The target was a DUF4936 family protein from Aquabacterium: MRSLYVYYKVEPAQADALREAVYRWHQGLRNDMPGLVAALHQRADTAVPGPLTWMETYHFNGHPSAQAWAAFEQLLEAQAAGLPPGILGPRHVERFDRLHAARNHD

The starting binder was a nanobody (VHH): EVQLVESGGGLVQPGGSLTLSCAASGSTSNIYLTAWYRQAPGKKRELVAGILRSGNTFYADSVKGRFTISRDNAKNSVYLQMNSLRAEDTAVYYCAVLTKNDPDDLHWGQGTLVTVSS

Predicted structure:
Amino acid sequence: MRSLYVYYKVEPAQADALREAVYRWHQGLRNDMPGLVAALHQRADTAVPGPLTWMETYHFNGHPSAQAWAAFEQLLEAQAAGLPPGILGPRHVERFDRLHAARNHD
Amino acid sequence: EVQLVESGGGLVQPGGSLTLSCAASGSTSNIYLTAWYRQAPGKKRELVAGILRSGNTFYADSVKGRFTISRDNAKNSVYLQMNSLRAEDTAVYYCAVLTKNDPDDLHWGQGTLVTVSS
Repeated sequence: MRSLYVYYKVEPAQADALREAVYRWHQGLRNDMPGLVAALHQRADTAVPGPLTWMETYHFNGHPSAQAWAAFEQLLEAQAAGLPPGILGPRHVERFDRLHAARNHD
Repeated sequence: EVQLVESGGGLVQPGGSLTLSCAASGSTSNIYLTAWYRQAPGKKRELVAGILRSGNTFYADSVKGRFTISRDNAKNSVYLQMNSLRAEDTAVYYCAVLTKNDPDDLHWGQGTLVTVSS
């Protein structure tokens, strides 16, 4: 199972509006993309004033081909450009393939 | 099952225009993404443009502002309008779909050749 992780810094003053926009965006993506699981996270334990760190996570309840993944990533990039302001610097993208899941080996 | 037929390829001079068509038949109500890919000689197949069932569109950076994807639901057809063509746009262009009943695999057409040469 492949997962996509997209992370970036966020300006705190714009975070509430951006969070709501990402929520609506993810609802639309789930309506359009069968089997998509999408979520938004904030880094825990940020003790000092400064930008927030957010991470979007994506996977599918299936095994998309490499070309289907490429289409999805291009879709994400295109639609993310329409988000309201608040993202500081680049959106970083990381791809991970799951090696095992602990719940199933017992 | 979905069948895809591309048409509209040909020889065109740099700066010219072509319109590609992708006609779908069969179980077309299950299509949620239609996309155009291209493959130049010696290169990997790359995404050019796509259109979702919702009507939202997206484009590769290399074609933004020059290419436009559109859909005619009455004809079960998707079009790629290619303007301001360049030599580097020379490729076989493929139509592909993702369907709700087989969401993991693209279903491909046979392709149509576009040659941009003076």

The site comprised target residues Asn31 to Gly35, a strand and loop from Phe60 to Ser65, and a helical face from Gln67 to Gln79. It offered nonpolar side chains such as Met33, Pro34 and Leu75, interspersed with polar groups and accessible backbone. The nanobody met it with all three complementarity-determining regions (CDRs) and part of its framework. Residues are numbered sequentially along each chain, not by an antibody convention.

All structures and outcomes described here were predicted, and none rests on a binding measurement.

## Round 1: CDR2 positions 52, 56 and 58

The first variant carried Leu52Ile/Asn56Asp/Phe58Val. Binder Leu52 had rested against target Asp32 and Leu75, and Phe58 against Gln74 and Leu75, while Asn56 grazed Asp32 and Gln79. The calculation strongly disfavored the variant relative to the starting design. No reliable binding pose emerged. Shorter, β-branched side chains may have loosened the packing around target Leu75.

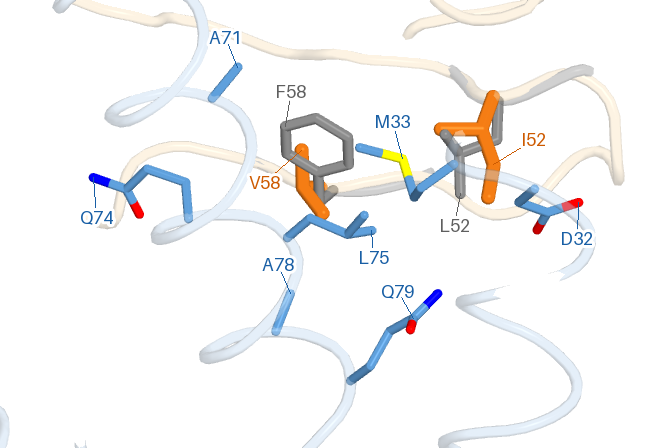
Phe58Val and Leu52Ile overlaid on the earlier pose, with old side chains gray, new ones orange and target residues, including Asp32, Gln74 and Leu75, blue. The close-ups each come from a single predicted structure, whose polar contacts are dashed; the text follows the consensus of the predictions, so the two can differ.

## Round 2: Positions 32 and 104

Tyr32Trp/Asp104Met altered CDR1 and CDR3. Tyr32 had covered target Met33 and Pro34. Asp104 had lain along target Gly62 to Pro64, hydrogen-bonding to the His63 backbone and, through its own backbone, to Ser65. By the score, the pair was far inferior to the start. The variant could not be placed confidently, though methionine could not have supplied aspartate's side-chain hydrogen bond equally well.

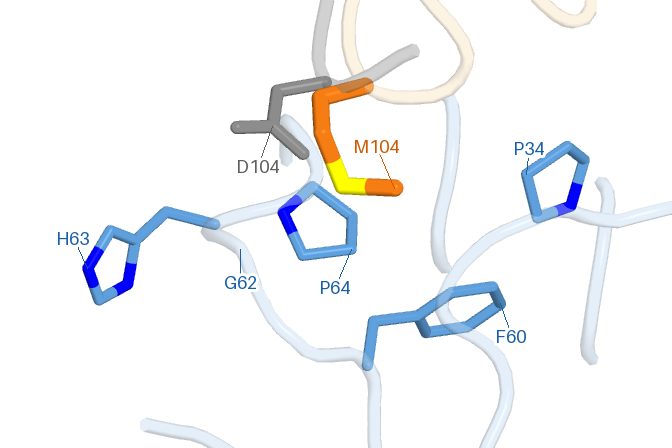
Asp104Met beside target Phe60, His63 and Pro64.

## Round 3: Positions 32 and 105

Tyr32Thr/Asp105Phe replaced the ring over target Met33 and Pro34, and a CDR3 aspartate that only brushed Ser65. This combination was disfavored by the calculation. Its contacts were uncertain, but threonine plausibly covered less of the nonpolar patch than tyrosine had.

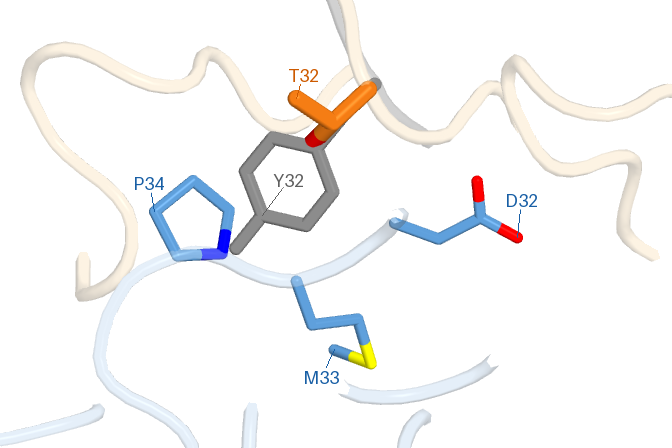
Tyr32Thr near target Asp32, Met33 and Pro34.

## Round 4: Positions 33, 58 and 104

Leu33Glu/Phe58Ile/Asp104Glu changed a CDR1 leucine in marginal contact with target Ala71, the ring on Gln74 and Leu75, and the aspartate bonded to His63 and Ser65. The result was much inferior by the score. No dependable pose was found; a new charge near the helix or the lost ring could have contributed.

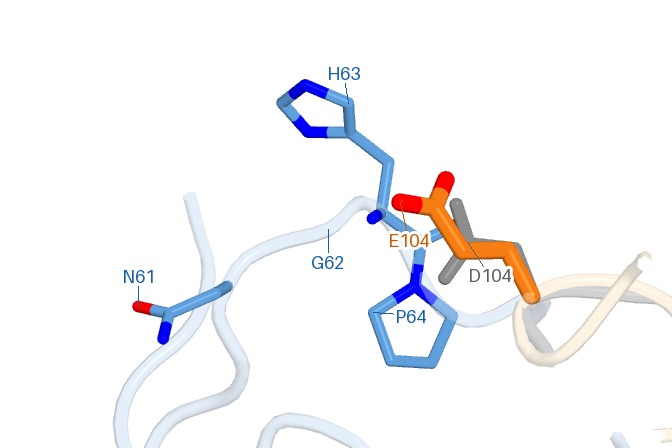
Asp104Glu overlaid on the earlier pose, beside target Asn61 to Pro64.

## Round 5: Positions 58 and 106

Phe58Met/Leu106Tyr involved two contacts with the target helix, where Phe58 had met Gln74 and Leu75 and CDR3 Leu106 had met Gln67. The calculation disfavored the pair by a wide margin. The binding geometry was unresolved. Methionine, although hydrophobic, may have been a poor substitute for a flat, rigid ring.

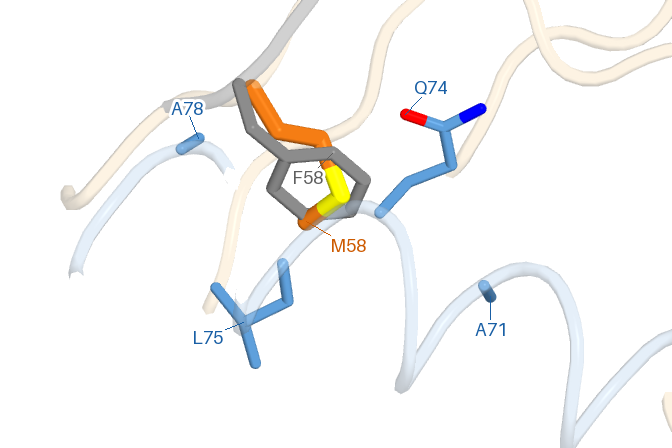
Phe58Met superimposed on the earlier pose, facing target Gln74 and Leu75.

## Round 6: Positions 32 and 104

Tyr32Arg/Asp104His exchanged the residues lying on target Met33 and Pro34 and along Gly62 to Ser65. The variant was inferior to the start by the score. It yielded no trustworthy contacts, although a charged arginine would be expected to suit the methionine and proline surface poorly.

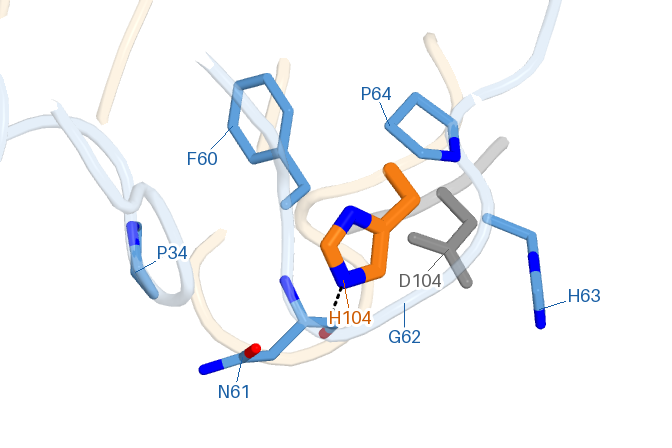
Asp104His with target Pro34 and Phe60 to Pro64.

## Round 7: Positions 32, 56 and 58

In Tyr32Leu/Asn56Gln/Phe58Asp, the outgoing rings had touched target Met33 and Pro34, and Gln74 and Leu75, respectively; Asn56 had skimmed Asp32 and Gln79. The calculation disfavored the set. No pose was well defined, but placing a carboxylate against target Leu75 would probably carry a desolvation cost.

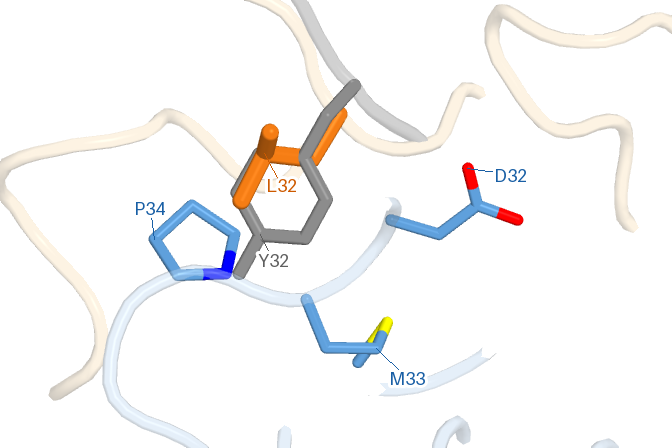
Tyr32Leu overlaid on the earlier pose, near target Met33 and Pro34.

## Round 8: Positions 56 and 100

Asn56Arg/Lys100Gly changed the asparagine at the edge of target Asp32 and Gln79, and the CDR3 lysine resting on Pro34. By the score, this variant was far inferior. Its placement was uncertain. Glycine may have both uncovered the proline and made CDR3 more flexible.

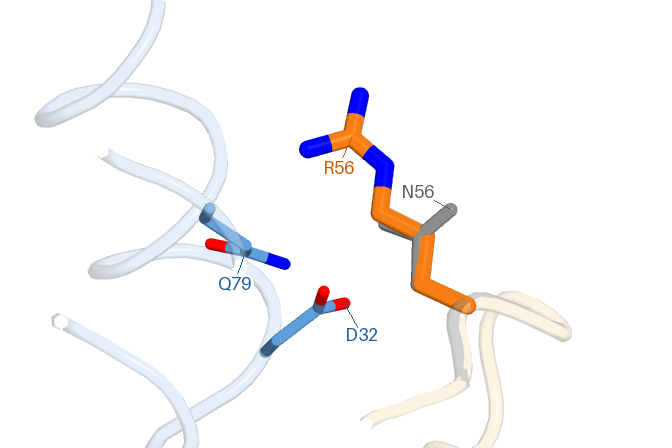
Asn56Arg set onto the earlier pose, near target Asp32 and Gln79.

## Round 9: CDR3 positions 98, 103 and 105

Leu98Met/Pro103Gly/Asp105Pro came next. Leu98 had packed against target Ala68, while Pro103 and Asp105 lightly touched Pro34 and Ser65, respectively. The substitutions were disfavored by the calculation, and no reliable complex resulted. Because proline restricts the backbone and glycine frees it, the loop's preferred shape may have changed.

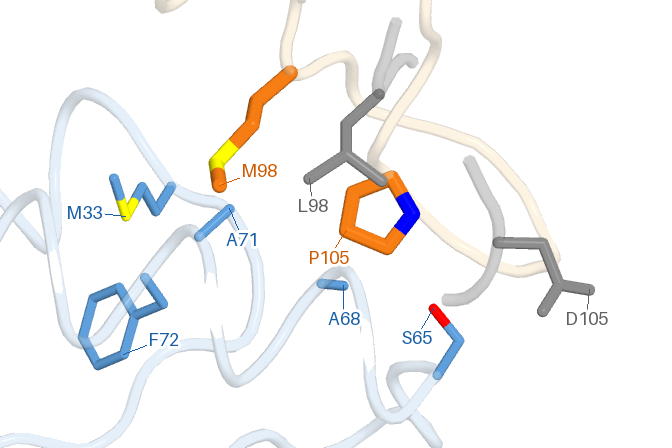
Leu98Met and Asp105Pro with target Ser65, Ala68 and Ala71.

## Round 10: Positions 33, 54 and 100

Leu33Phe/Ser54Thr/Lys100Glu replaced the leucine bordering target Ala71, a CDR2 serine hydrogen-bonded to Asp32, and the lysine on Pro34. The calculation heavily disfavored the combination. Without a dependable pose the cause stayed open, though reversing a positive charge near the segment bearing target Asp32 was one possibility.

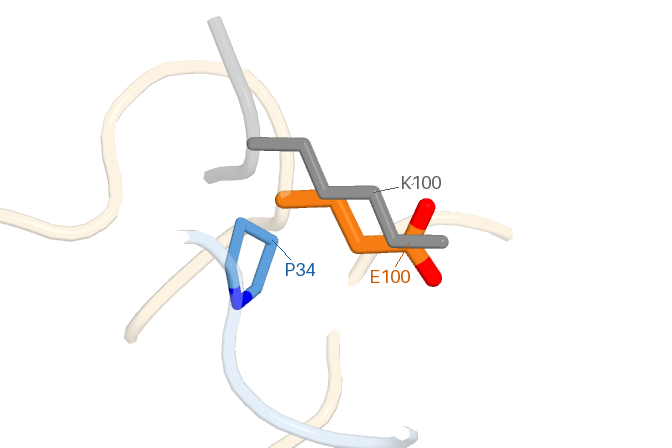
Lys100Glu beside target Pro34.

## Round 11: CDR2 positions 56 and 58

Asn56Leu/Phe58Val put aliphatic groups where asparagine had grazed target Asp32 and Gln79 and phenylalanine had covered Gln74 and Leu75. It was much inferior by the score, leaving the start as the best design so far. Its contacts could not be assigned. Every variant lacking Phe58 had fared poorly, suggesting that the helix suited a broad ring, although that position never changed alone.

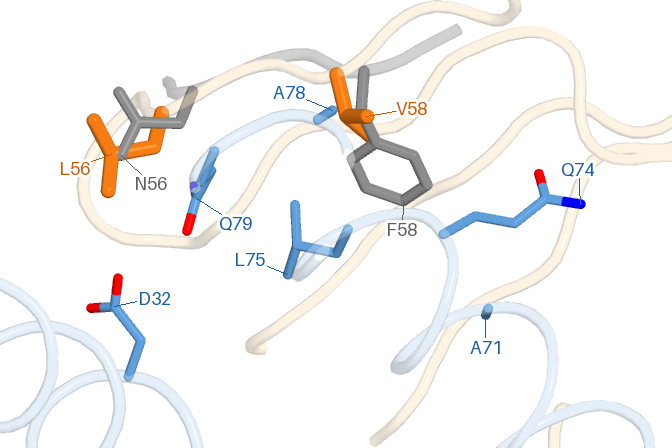
Phe58Val and Asn56Leu near target Gln74, Leu75 and Gln79.

## Round 12: CDR3 positions 100, 101 and 104

Lys100Arg/Asn101Asp/Asp104Tyr changed the lysine on target Pro34, an asparagine with no persistent target contact, and the aspartate along Gly62 to Ser65. The calculation strongly favored this variant, which became the best design so far.

Tyr104 kept the packing on target Gly62, His63 and Pro64 and also reached Phe60. The hydrogen bond between its backbone and that of Ser65 survived, while the His63 bond and the other Ser65 bond disappeared. Binder Arg100 stayed on Pro34, now joined more closely by Pro103, and Asp101 made no lasting contact. The added aromatic packing probably outweighed the lost polar bonds, but no substitution was tested separately.

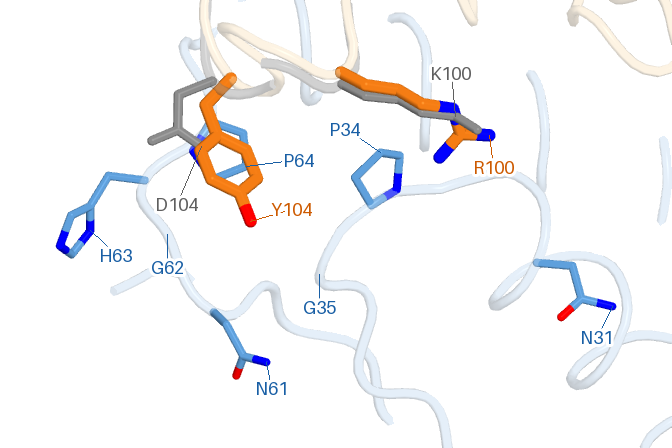
Asp104Tyr and Lys100Arg with target Asn31, Pro34, His63 and Pro64.

## Round 13: Positions 54, 104 and 105

Ser54Ile/Tyr104Trp/Asp105Asn was applied to the round 12 design. Ser54 had bonded to target Asp32, Tyr104 had packed on Phe60 and Gly62 to Pro64, and Asp105 had brushed Ser65. By the score, the variant was far inferior to its parent.

Trp104 retained the tyrosine's contacts and added target Pro34 and Gly35, while Asn105 had no stable partner. Ile54 touched Asp32 without a hydrogen bond, and binder Leu52 lost its contact with that residue. Leaving the target carboxylate against a nonpolar group may have cost more than any wider packing repaid.

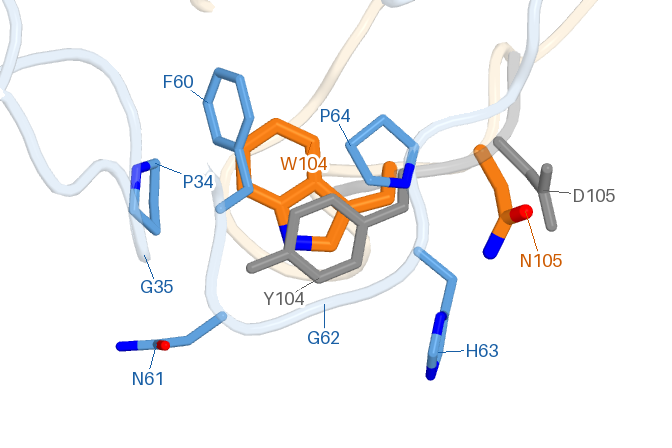
Tyr104Trp and Asp105Asn near target Pro34, Gly35, Phe60 and Pro64.

## Round 14: Positions 32, 57 and 98

Tyr32Val/Thr57Val/Leu98Phe altered the ring on target Met33 and Pro34, a CDR2 threonine just reaching Ala78, and the leucine on Ala68. The set was strongly disfavored by the calculation. No convincing pose emerged; valine may have been too small for its patch, or phenylalanine too bulky beside Ala68.

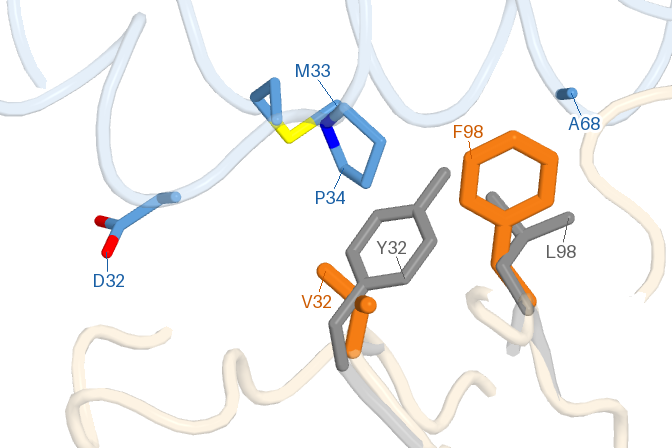
Tyr32Val and Leu98Phe overlaid on the earlier pose, with target Met33, Pro34 and Ala68.

## Round 15: CDR2 positions 52, 56 and 57

Leu52Arg/Asn56Ser/Thr57Met replaced the leucine against target Asp32 and Leu75, plus two residues at the fringe of Asp32, Ala78 and Gln79. The score showed it to be far inferior. Its geometry was uncertain. Arginine could in principle pair with Asp32, but may have sacrificed the hydrophobic fit against Leu75.

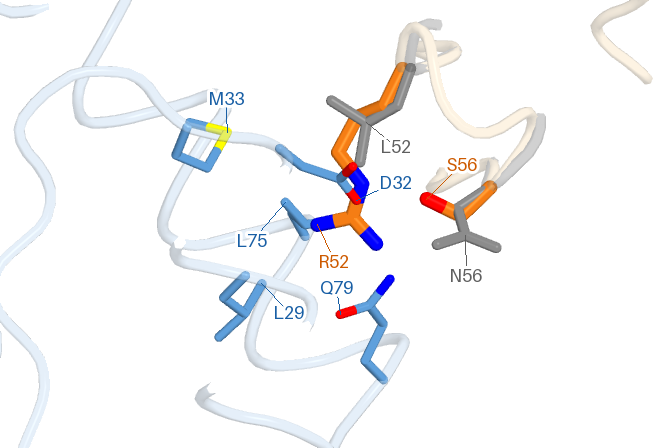
Leu52Arg and Asn56Ser superimposed on the earlier pose, near target Asp32, Leu75 and Gln79.

## Round 16: Positions 32, 54 and 104

Tyr32Trp/Ser54Asp/Tyr104Lys changed, respectively, the partners of target Met33 and Pro34, of Asp32, and of Phe60 and its adjoining loop. The calculation disfavored it by a large margin, so the round 12 design stood. No pose could be trusted. Asp54 may have repelled target Asp32, and lysine offered no ring to Phe60.

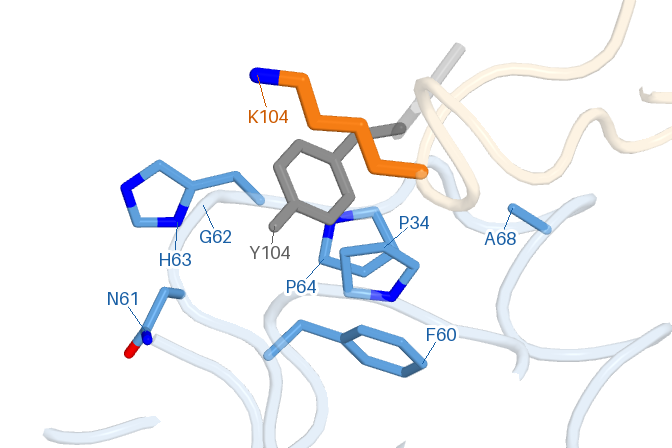
Tyr104Lys beside target Phe60, His63 and Pro64.

## Round 17: CDR3 positions 105 and 106

Asp105Ser/Leu106Phe replaced the aspartate grazing target Ser65 and the leucine on Gln67. The pair was far superior by the score and was carried forward.

Ser105 still only brushed Ser65, whereas Phe106 covered both Gln67 and Ala68. The backbones of binder Tyr59 and Tyr104 gained hydrogen bonds to target Gln74 and Ser65, respectively, while framework Leu47 lost contact with Ala71. The larger ring may have seated the nanobody better along the helix, though removing the neighboring charge could also have helped.

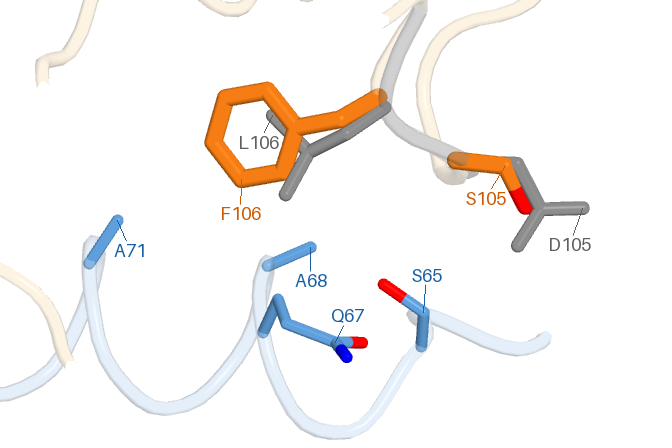
Leu106Phe and Asp105Ser with target Ser65, Gln67 and Ala68.

## The resulting design

The best design overall combined rounds 12 and 17 as Lys100Arg/Asn101Asp/Asp104Tyr/Asp105Ser/Leu106Phe, and the calculation strongly favored it over the start.

Its sequence was: EVQLVESGGGLVQPGGSLTLSCAASGSTSNIYLTAWYRQAPGKKRELVAGILRSGNTFYADSVKGRFTISRDNAKNSVYLQMNSLRAEDTAVYYCAVLTRDDPYSFHWGQGTLVTVSS

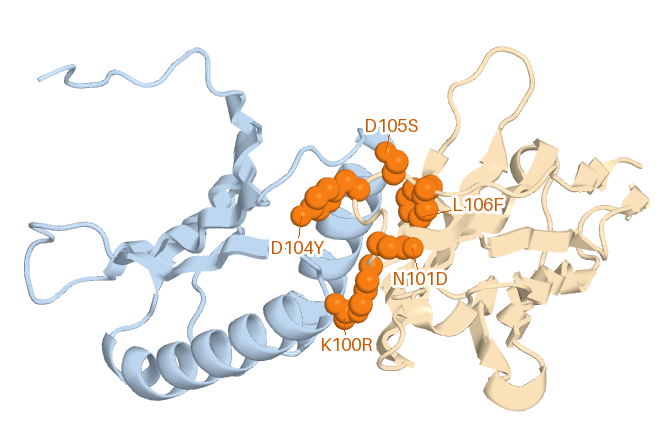
The whole final complex, with the target pale blue, the binder pale orange and side chains differing from the start as orange spheres.

In this confidently predicted interface, Arg100 and Tyr104 also hydrogen-bonded to the backbones of target Asn31 and Pro34, respectively. Framework Tyr37 and Trp108 engaged target Gln67, and Leu47 met Gln74. Binder Asp61 lay near target Glu77, a possible repulsion that went untested.

For this target, the predictions favored aromatic side chains in CDR3: tyrosine at binder position 104, packing on Phe60 and its loop while pairing with the Ser65 backbone, and phenylalanine at 106, spanning Gln67 and Ala68. These came with a long, basic residue at 100 over target Pro34. Elsewhere, they favored keeping binder Tyr32 on Met33 and Pro34, hydrophobic Leu52 and Phe58 around Leu75, Leu98 on Ala68, and a small hydrogen-bond donor at 54 for Asp32.

The changes to avoid appeared to be replacing the rings at 32 and 58, putting charges against the nonpolar patches, and depriving target Asp32 of its serine partner. Since substitutions always came in groups, each of these preferences remained an inference from the predicted behavior of combinations.